Edits to a minibinder against a pentatricopeptide repeat protein

The target is a pentatricopeptide repeat-containing protein from Mesangiospermae.

Target sequence: MKHRGLWRSGAIYAVLVDIYGQYGRFQNAEECVLALKSEGVQLSANMFCALANGYAQQGLCEQTVKVLQLMETEGIEPNLIMLNLLINAFGIAGRHLEALSIFHYIKEIGISPDVVTYSTLMKAFIRAKKYDQVLGIYEEMQSAGCTPDRKARELLQTALGVLEKRQGRGSKS

Starting binder: SMSYEEIYREAEDIYREIERLIRRYNRLKIRVLLIDLHNDDDDDDDDEDEDDREAKREKREILRRLERLIPRLFRLQDMLQ

Backbone model:
Amino acid sequence: MKHRGLWRSGAIYAVLVDIYGQYGRFQNAEECVLALKSEGVQLSANMFCALANGYAQQGLCEQTVKVLQLMETEGIEPNLIMLNLLINAFGIAGRHLEALSIFHYIKEIGISPDVVTYSTLMKAFIRAKKYDQVLGIYEEMQSAGCTPDRKARELLQTALGVLEKRQGRGSKS
Amino acid sequence: SMSYEEIYREAEDIYREIERLIRRYNRLKIRVLLIDLHNDDDDDDDDEDEDDREAKREKREILRRLERLIPRLFRLQDMLQ
């Protein structure tokens, strides 16, 4: 009896969630979460973030939202990592306005966005071809005291390059 | 055929290795997740930080080892019933 419980620990189930999520076996990952709950094992934010990352990388934003809802049902507050994953999921799905809504939610609940938050939002707008708004996101990052990294600078240059090509062509249409 | 004691000792050895791998994995998991959030959709990011590439490689290697070890542990545990 004791040996069974010890070797089926929450840490092992959390890794199984990651393994199943990484290989696209999301039903198995959710079954592992349910098994942990039924055994009374304490669930962790890291486990939910791992599952959400699997969904977010595929742009499965509805499933990523369900993971957030499950976290909240379990009494685990969302953190910046989870909310950044949600921004990423909406961005990959081409839903940049919903990604922006999550960004505003982060600030509303008192969490300070970081470089990853801004970079992920910039990517969402670039995917949506909203290049003219990318500079505004970058400037907001600087105004918030968040120093842009190399990736953020590259994203800005991508957007500015597109805008300058459009202006330099002197469109007559 | 393996005795109960032999099965228990092998299971315990595997569990200790899994535990060590999980600790290493947990420190890498968040770092790699943040790297993934910065990653764009194209896969031509050959200029990625060498430390970031090594972290991703180490994470994948740990997951491969765990994928082999965890099912074996569970089989041995079932045999102890």

Nothing here is tested at the bench: every structure and every effect on binding is a model's prediction.

Mutant 1. The binder edits are A11P, L34I and H38F, all in the first helix. A11 rests against target W7, L34 grazes target I81 and V116, and H38 packs on target V116. Computed binding goes down, so the start remains the running best. P11 and F38 keep their predecessors' partners, while I34 has no lasting contact. Proline inside a helix is a plausible cause, though the edits cannot be separated.

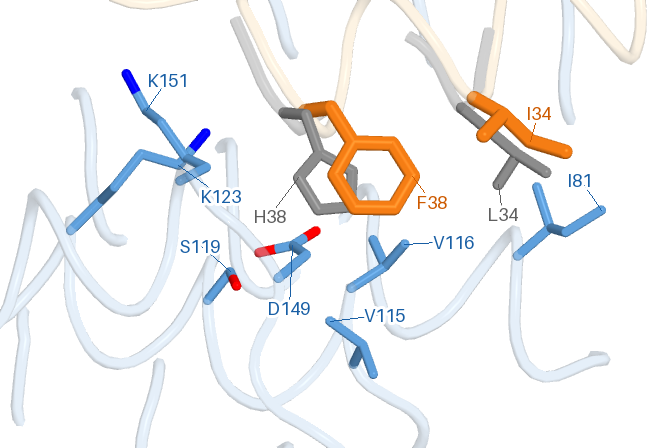
H38F and L34I near target I81 and V116, with old side chains gray, new ones orange and target residues blue. Only one of the repeated predictions is pictured each time, with dashes for its possible hydrogen bonds; the discussion ignores those that don't recur across predictions.

Mutant 2. L73V and F74W alter the second helix, where L73 lies against target W7 and F74 against target R8, I12 and L16. Predicted binding is about the same, and neither edit is kept. V73 still meets target W7. W74 retains the old contacts, reaches target Y13 and hydrogen-bonds to the backbone of target W7. The larger ring seems to fit, but the pair brings no net gain.

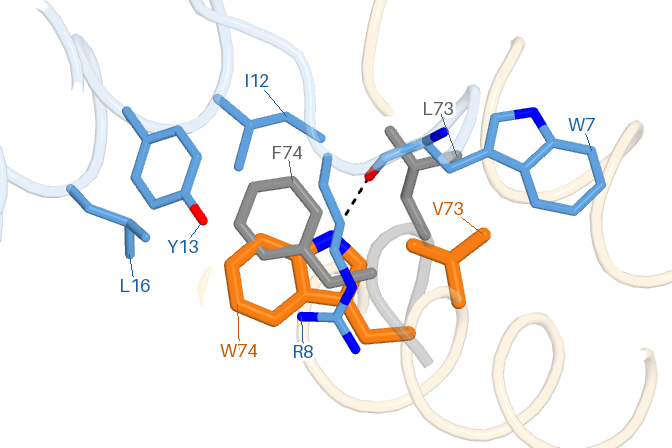
F74W and L73V beside target W7, R8, I12, Y13 and L16.

Mutant 3. I22V shortens a side chain that sits on target A11, I12 and V15, and L73M replaces the leucine against target W7. The mutant is predicted to bind much more weakly and is dropped. No reliable bound structure emerges, so there are no new contacts to read. Valine may underfill the nonpolar patch, or flexible methionine may support the tryptophan poorly.

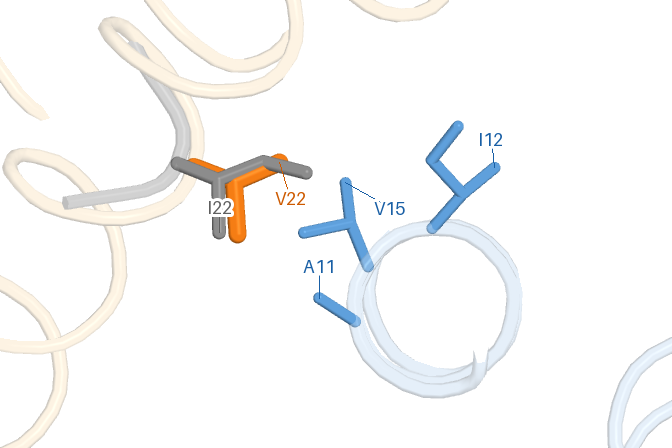
I22V overlaid on the earlier design's pose, with target A11, I12 and V15.

Mutant 4. The edits are L34M, I70L and F74A. L34 only brushes target I81 and V116, I70 packs on target I12 and L16, and F74 covers those two and target R8. Computed binding goes down sharply, and the start stays in place. The model cannot place this binder with confidence. Removing a ring while reshaping its neighbor probably uncovers the hydrophobic patch they share.

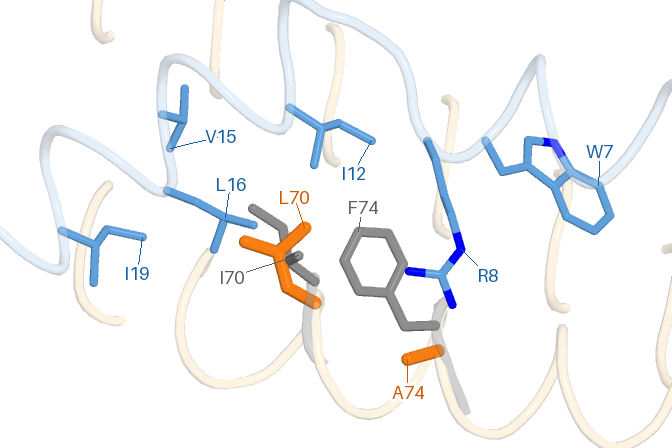
I70L and F74A overlaid on the earlier design's pose, near target R8, I12 and L16.

Mutant 5. K29F and H38L put hydrophobic residues into the first helix. K29 forms a salt bridge with target D18, and H38 leans on target V116. Predicted binding is stronger, and this becomes the running best. F29 packs on target N46, C49 and A50, while L38 keeps target V116 and makes a backbone hydrogen bond to target K151. Binder K59 takes over the bridge to target D18, so the pair likely buries more surface without giving up a charge pairing.

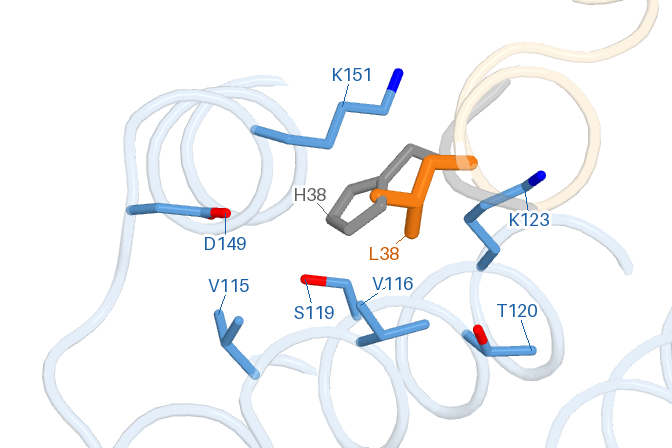
H38L among target V116, K123 and K151.

Mutant 6. F29Y adds a hydroxyl to the ring on target N46, C49 and A50, and L38G removes the side chain on target V116. Together they are expected to hurt greatly, and mutant 5 stands. Y29 makes only glancing contact, G38 has no steady partner, and binder L37 loses its backbone hydrogen bond to target K123. The hydroxyl may not fit this site, and glycine may loosen the helix end.

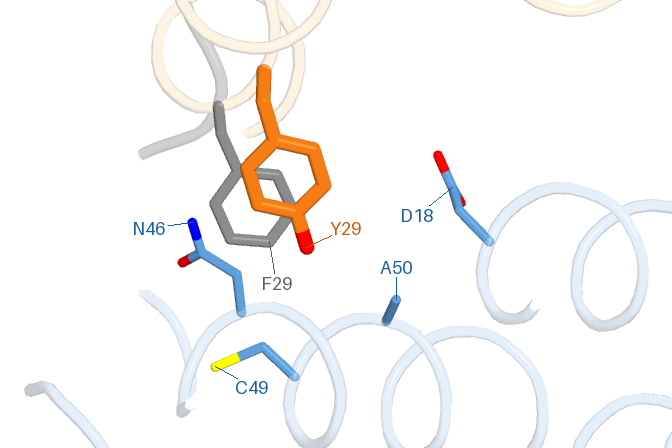
F29Y beside target D18, N46, C49 and A50.

Mutant 7. This combines D42A, I70F and Q77K. Loop residue D42 has no regular partner, I70 sits on target I12 and L16, and Q77 now lies against target L6. Predicted binding is far weaker, so all three are discarded. With no trustworthy bound structure, the cause is uncertain. Phenylalanine could crowd the space beside binder F74, or lysine could be repelled by nearby target R8.

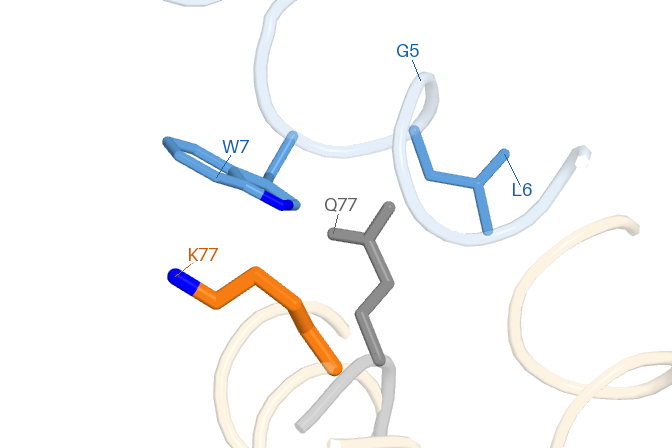
Q77K near target G5, L6 and W7.

Mutant 8. The edits are Y15V, D36T and D40N. In the running best, Y15 skims target L6, D36 lightly touches target N53, Q57 and K123, and D40 forms a salt bridge with target K123. Computed binding goes down, and the edits are set aside. V15 packs on target W7, T36 stays peripheral, and N40 meets target Q57 and hydrogen-bonds to target K123. Trading a salt bridge for a neutral bond may cost something, as may binder F74 losing contact with target I12.

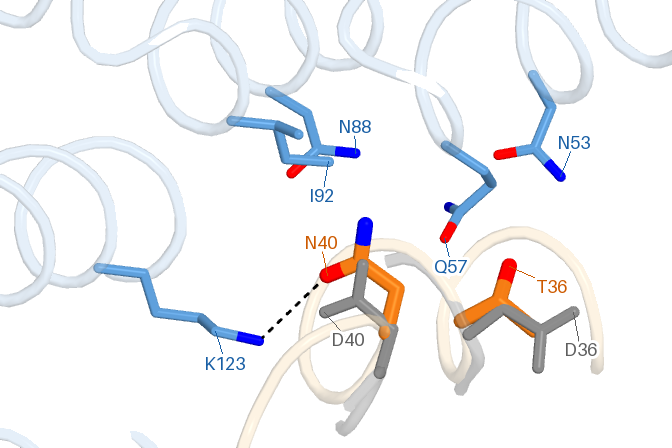
D40N and D36T near target N53, Q57 and K123.

Mutant 9. L34T, E67A and Q77S each install a smaller residue. L34 barely reaches target V116, E67 packs on target I19 and Y23 and hydrogen-bonds to the latter, and Q77 rests on target L6. The mutant is predicted to bind more tightly and replaces mutant 5 as the running best. T34 settles on target V116 and S77 on target W7, while A67 only grazes target I19. Shorter side chains may let the helices seat more closely, and the bond to target Y23 appears dispensable.

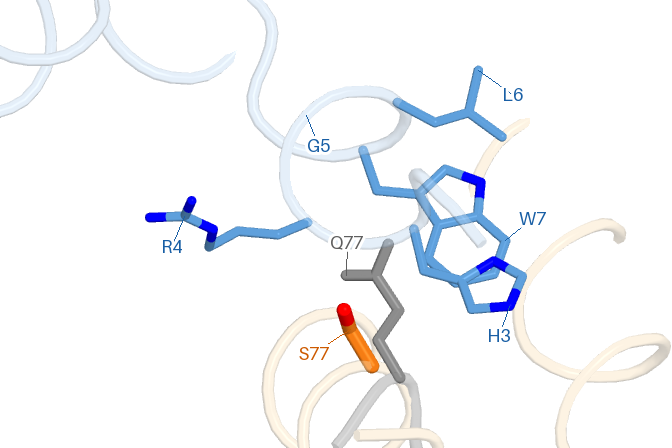
Q77S beside target L6 and W7.

Mutant 10. L73R and F74L change the leucine on target W7 and the ring on target R8, I12 and L16. Computed binding goes down steeply, leaving mutant 9 ahead. The binder shifts: R73 just brushes target R4, L74 moves onto target W7, and binder Y8 and A11 lose that tryptophan. A charge in this nonpolar cluster, alongside a smaller residue at 74, probably unseats this end of the binder.

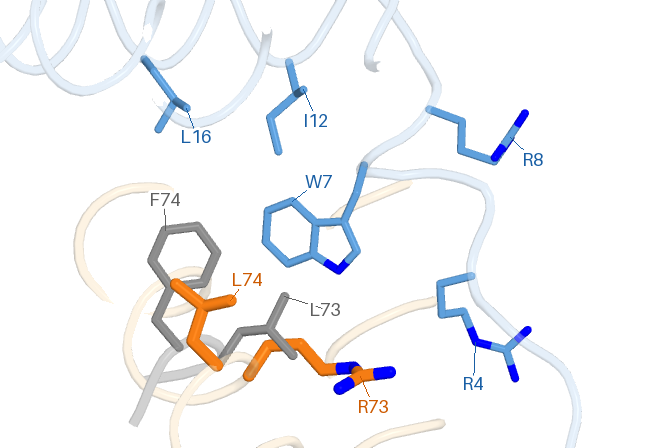
F74L and L73R among target R4, W7, R8, I12 and L16.

Mutant 11. Y8T replaces a ring that packs on target W7, and N39E changes a loop residue in faint contact with target K123 and K151. Predicted binding is essentially unchanged, so neither is adopted. T8 has no stable contact, E39 hydrogen-bonds to target K123 through its backbone, and binder D41 pairs with target R127. Either the ring at 8 contributes little, or gains elsewhere offset its loss.

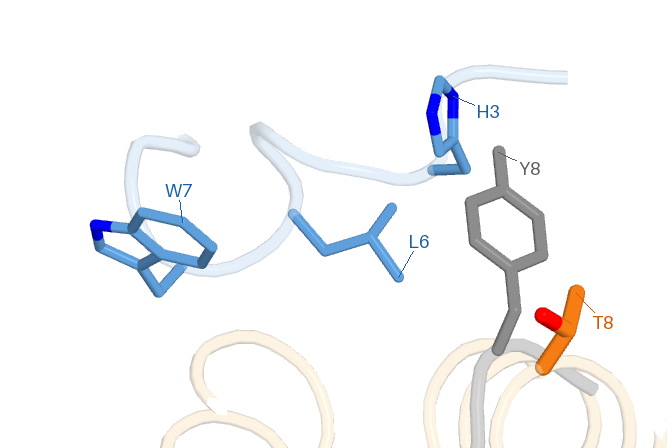
Y8T near target H3, L6 and W7.

Mutant 12. The edits are I35L, N39M and F74W. I35 has no steady target partner, N39 grazes target K123 and K151, and F74 packs on target R8, I12 and L16. Computed binding holds about level, and mutant 9 remains the running best. L35 stays out of the interface, and M39 makes the same backbone bond as E39, suggesting that side-chain identity matters little there. W74 again bonds to the backbone of target W7 and reaches target Y13, but loses target R8.

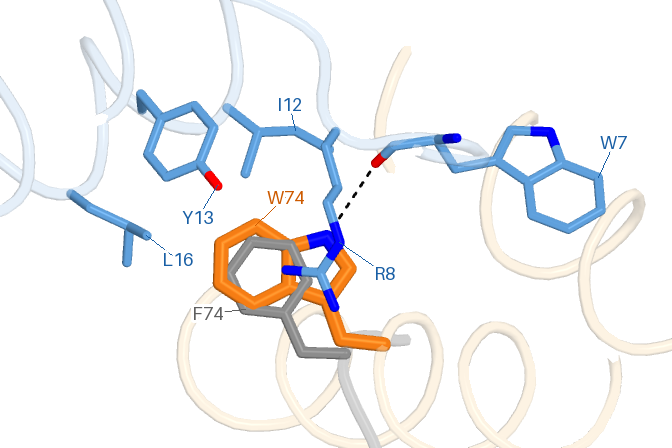
F74W with target W7, R8, I12, Y13 and L16.

Mutant 13. A11G and D36G place two glycines in the first helix. A11 packs on target W7, and D36 is in slight contact with target Q57. The pair is expected to help and is carried forward as the running best. Both glycines touch those same partners only lightly, but binder E12 now packs on target W7 and hydrogen-bonds to it. Removing the methyl at 11 may let the tryptophan approach E12, although a contribution from D36G cannot be excluded.

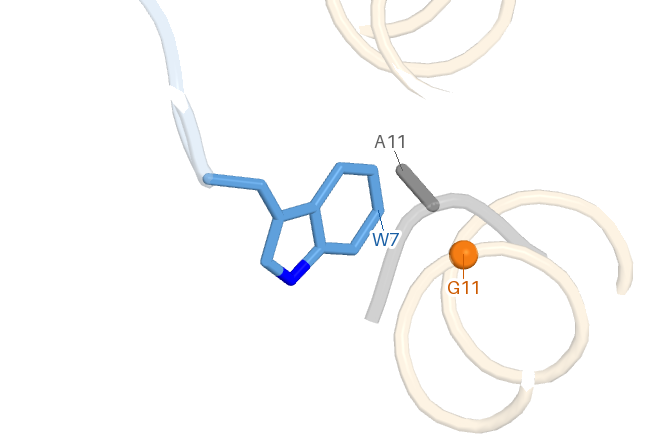
A11G next to target W7.

Mutant 14. This combines D44E, L63K and F74W. Loop residue D44 has no persistent contact, L63 lies on target I19, and F74 now packs on target R8, I12 and Y13. Predicted binding is much weaker, and mutant 13 stands. E44 remains unengaged, K63 still lies on target I19, and W74 adds target L16 and its usual backbone bond. These contacts do not explain the drop. Since W74 is tolerated in mutants 2 and 12, a charge against target I19 is the likelier cause.

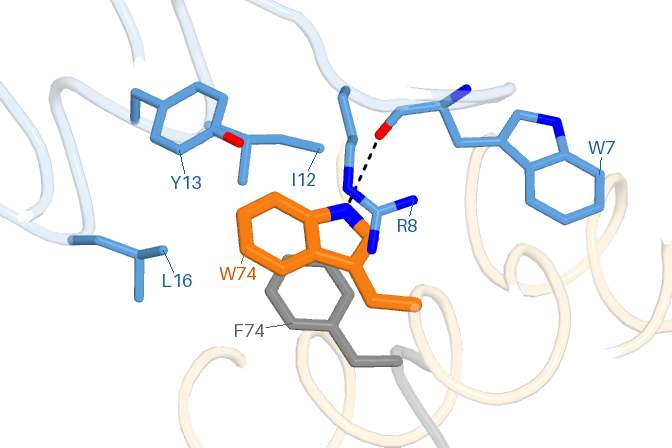
F74W against target W7, R8, I12, Y13 and L16.

Mutant 15. L33A trims a leucine that packs on target N53 and L85, and L63K replaces the one on target I19. The mutant is predicted to bind far more weakly and is not kept. A33 loses its partners, and K63 leaves target I19 to hydrogen-bond with target Q22. Binder Y25, T34 and L38 also lose contacts, suggesting that the first helix loosens. L63K thus appears in two large losses, though never alone.

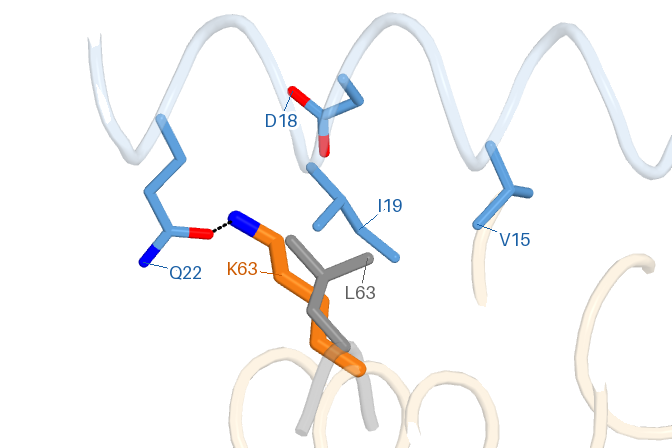
L63K near target V15, D18, I19 and Q22.

The overall best is mutant 13, which carries A11G, K29F, L34T, D36G, H38L, E67A and Q77S. Its interface is modelled with confidence, and its predicted binding is far stronger than the start's.

Final binder: SMSYEEIYREGEDIYREIERLIRRYNRLFIRVLTIGLLNDDDDDDDDEDEDDREAKREKREILRRLARLIPRLFRLSDMLQ

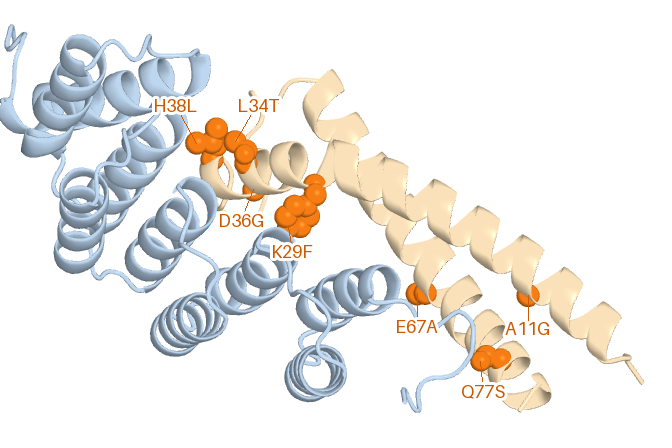
The final complex, with the target pale blue, the binder pale orange and side chains that differ from the start as orange spheres.

The predictions favor hydrophobic cover along the target's first helix: binder I18, I22, I70 and F74 around target I12, and L63 on target I19. Position 74 accepts phenylalanine or tryptophan. Around target W7 they favor a branched nonpolar residue at binder 73, small residues at 11 and 77, and a hydrogen bond from E12.

Farther along, the favored design places F29 on target N46, C49 and A50, L33 and L37 on target L85, and T34 on target V116, with leucine at 38. Charges pair at the edges: binder K59 with target D18, D78 with target R8, and D40 with target K123 and R127.

The predictions disfavor positive charge at binder 63 or 73, smaller residues at 22, 33 or 74, replacing I70, proline at 11, and tyrosine at 29 together with glycine at 38. Each comes from mutants with several edits, so these cautions remain inferences.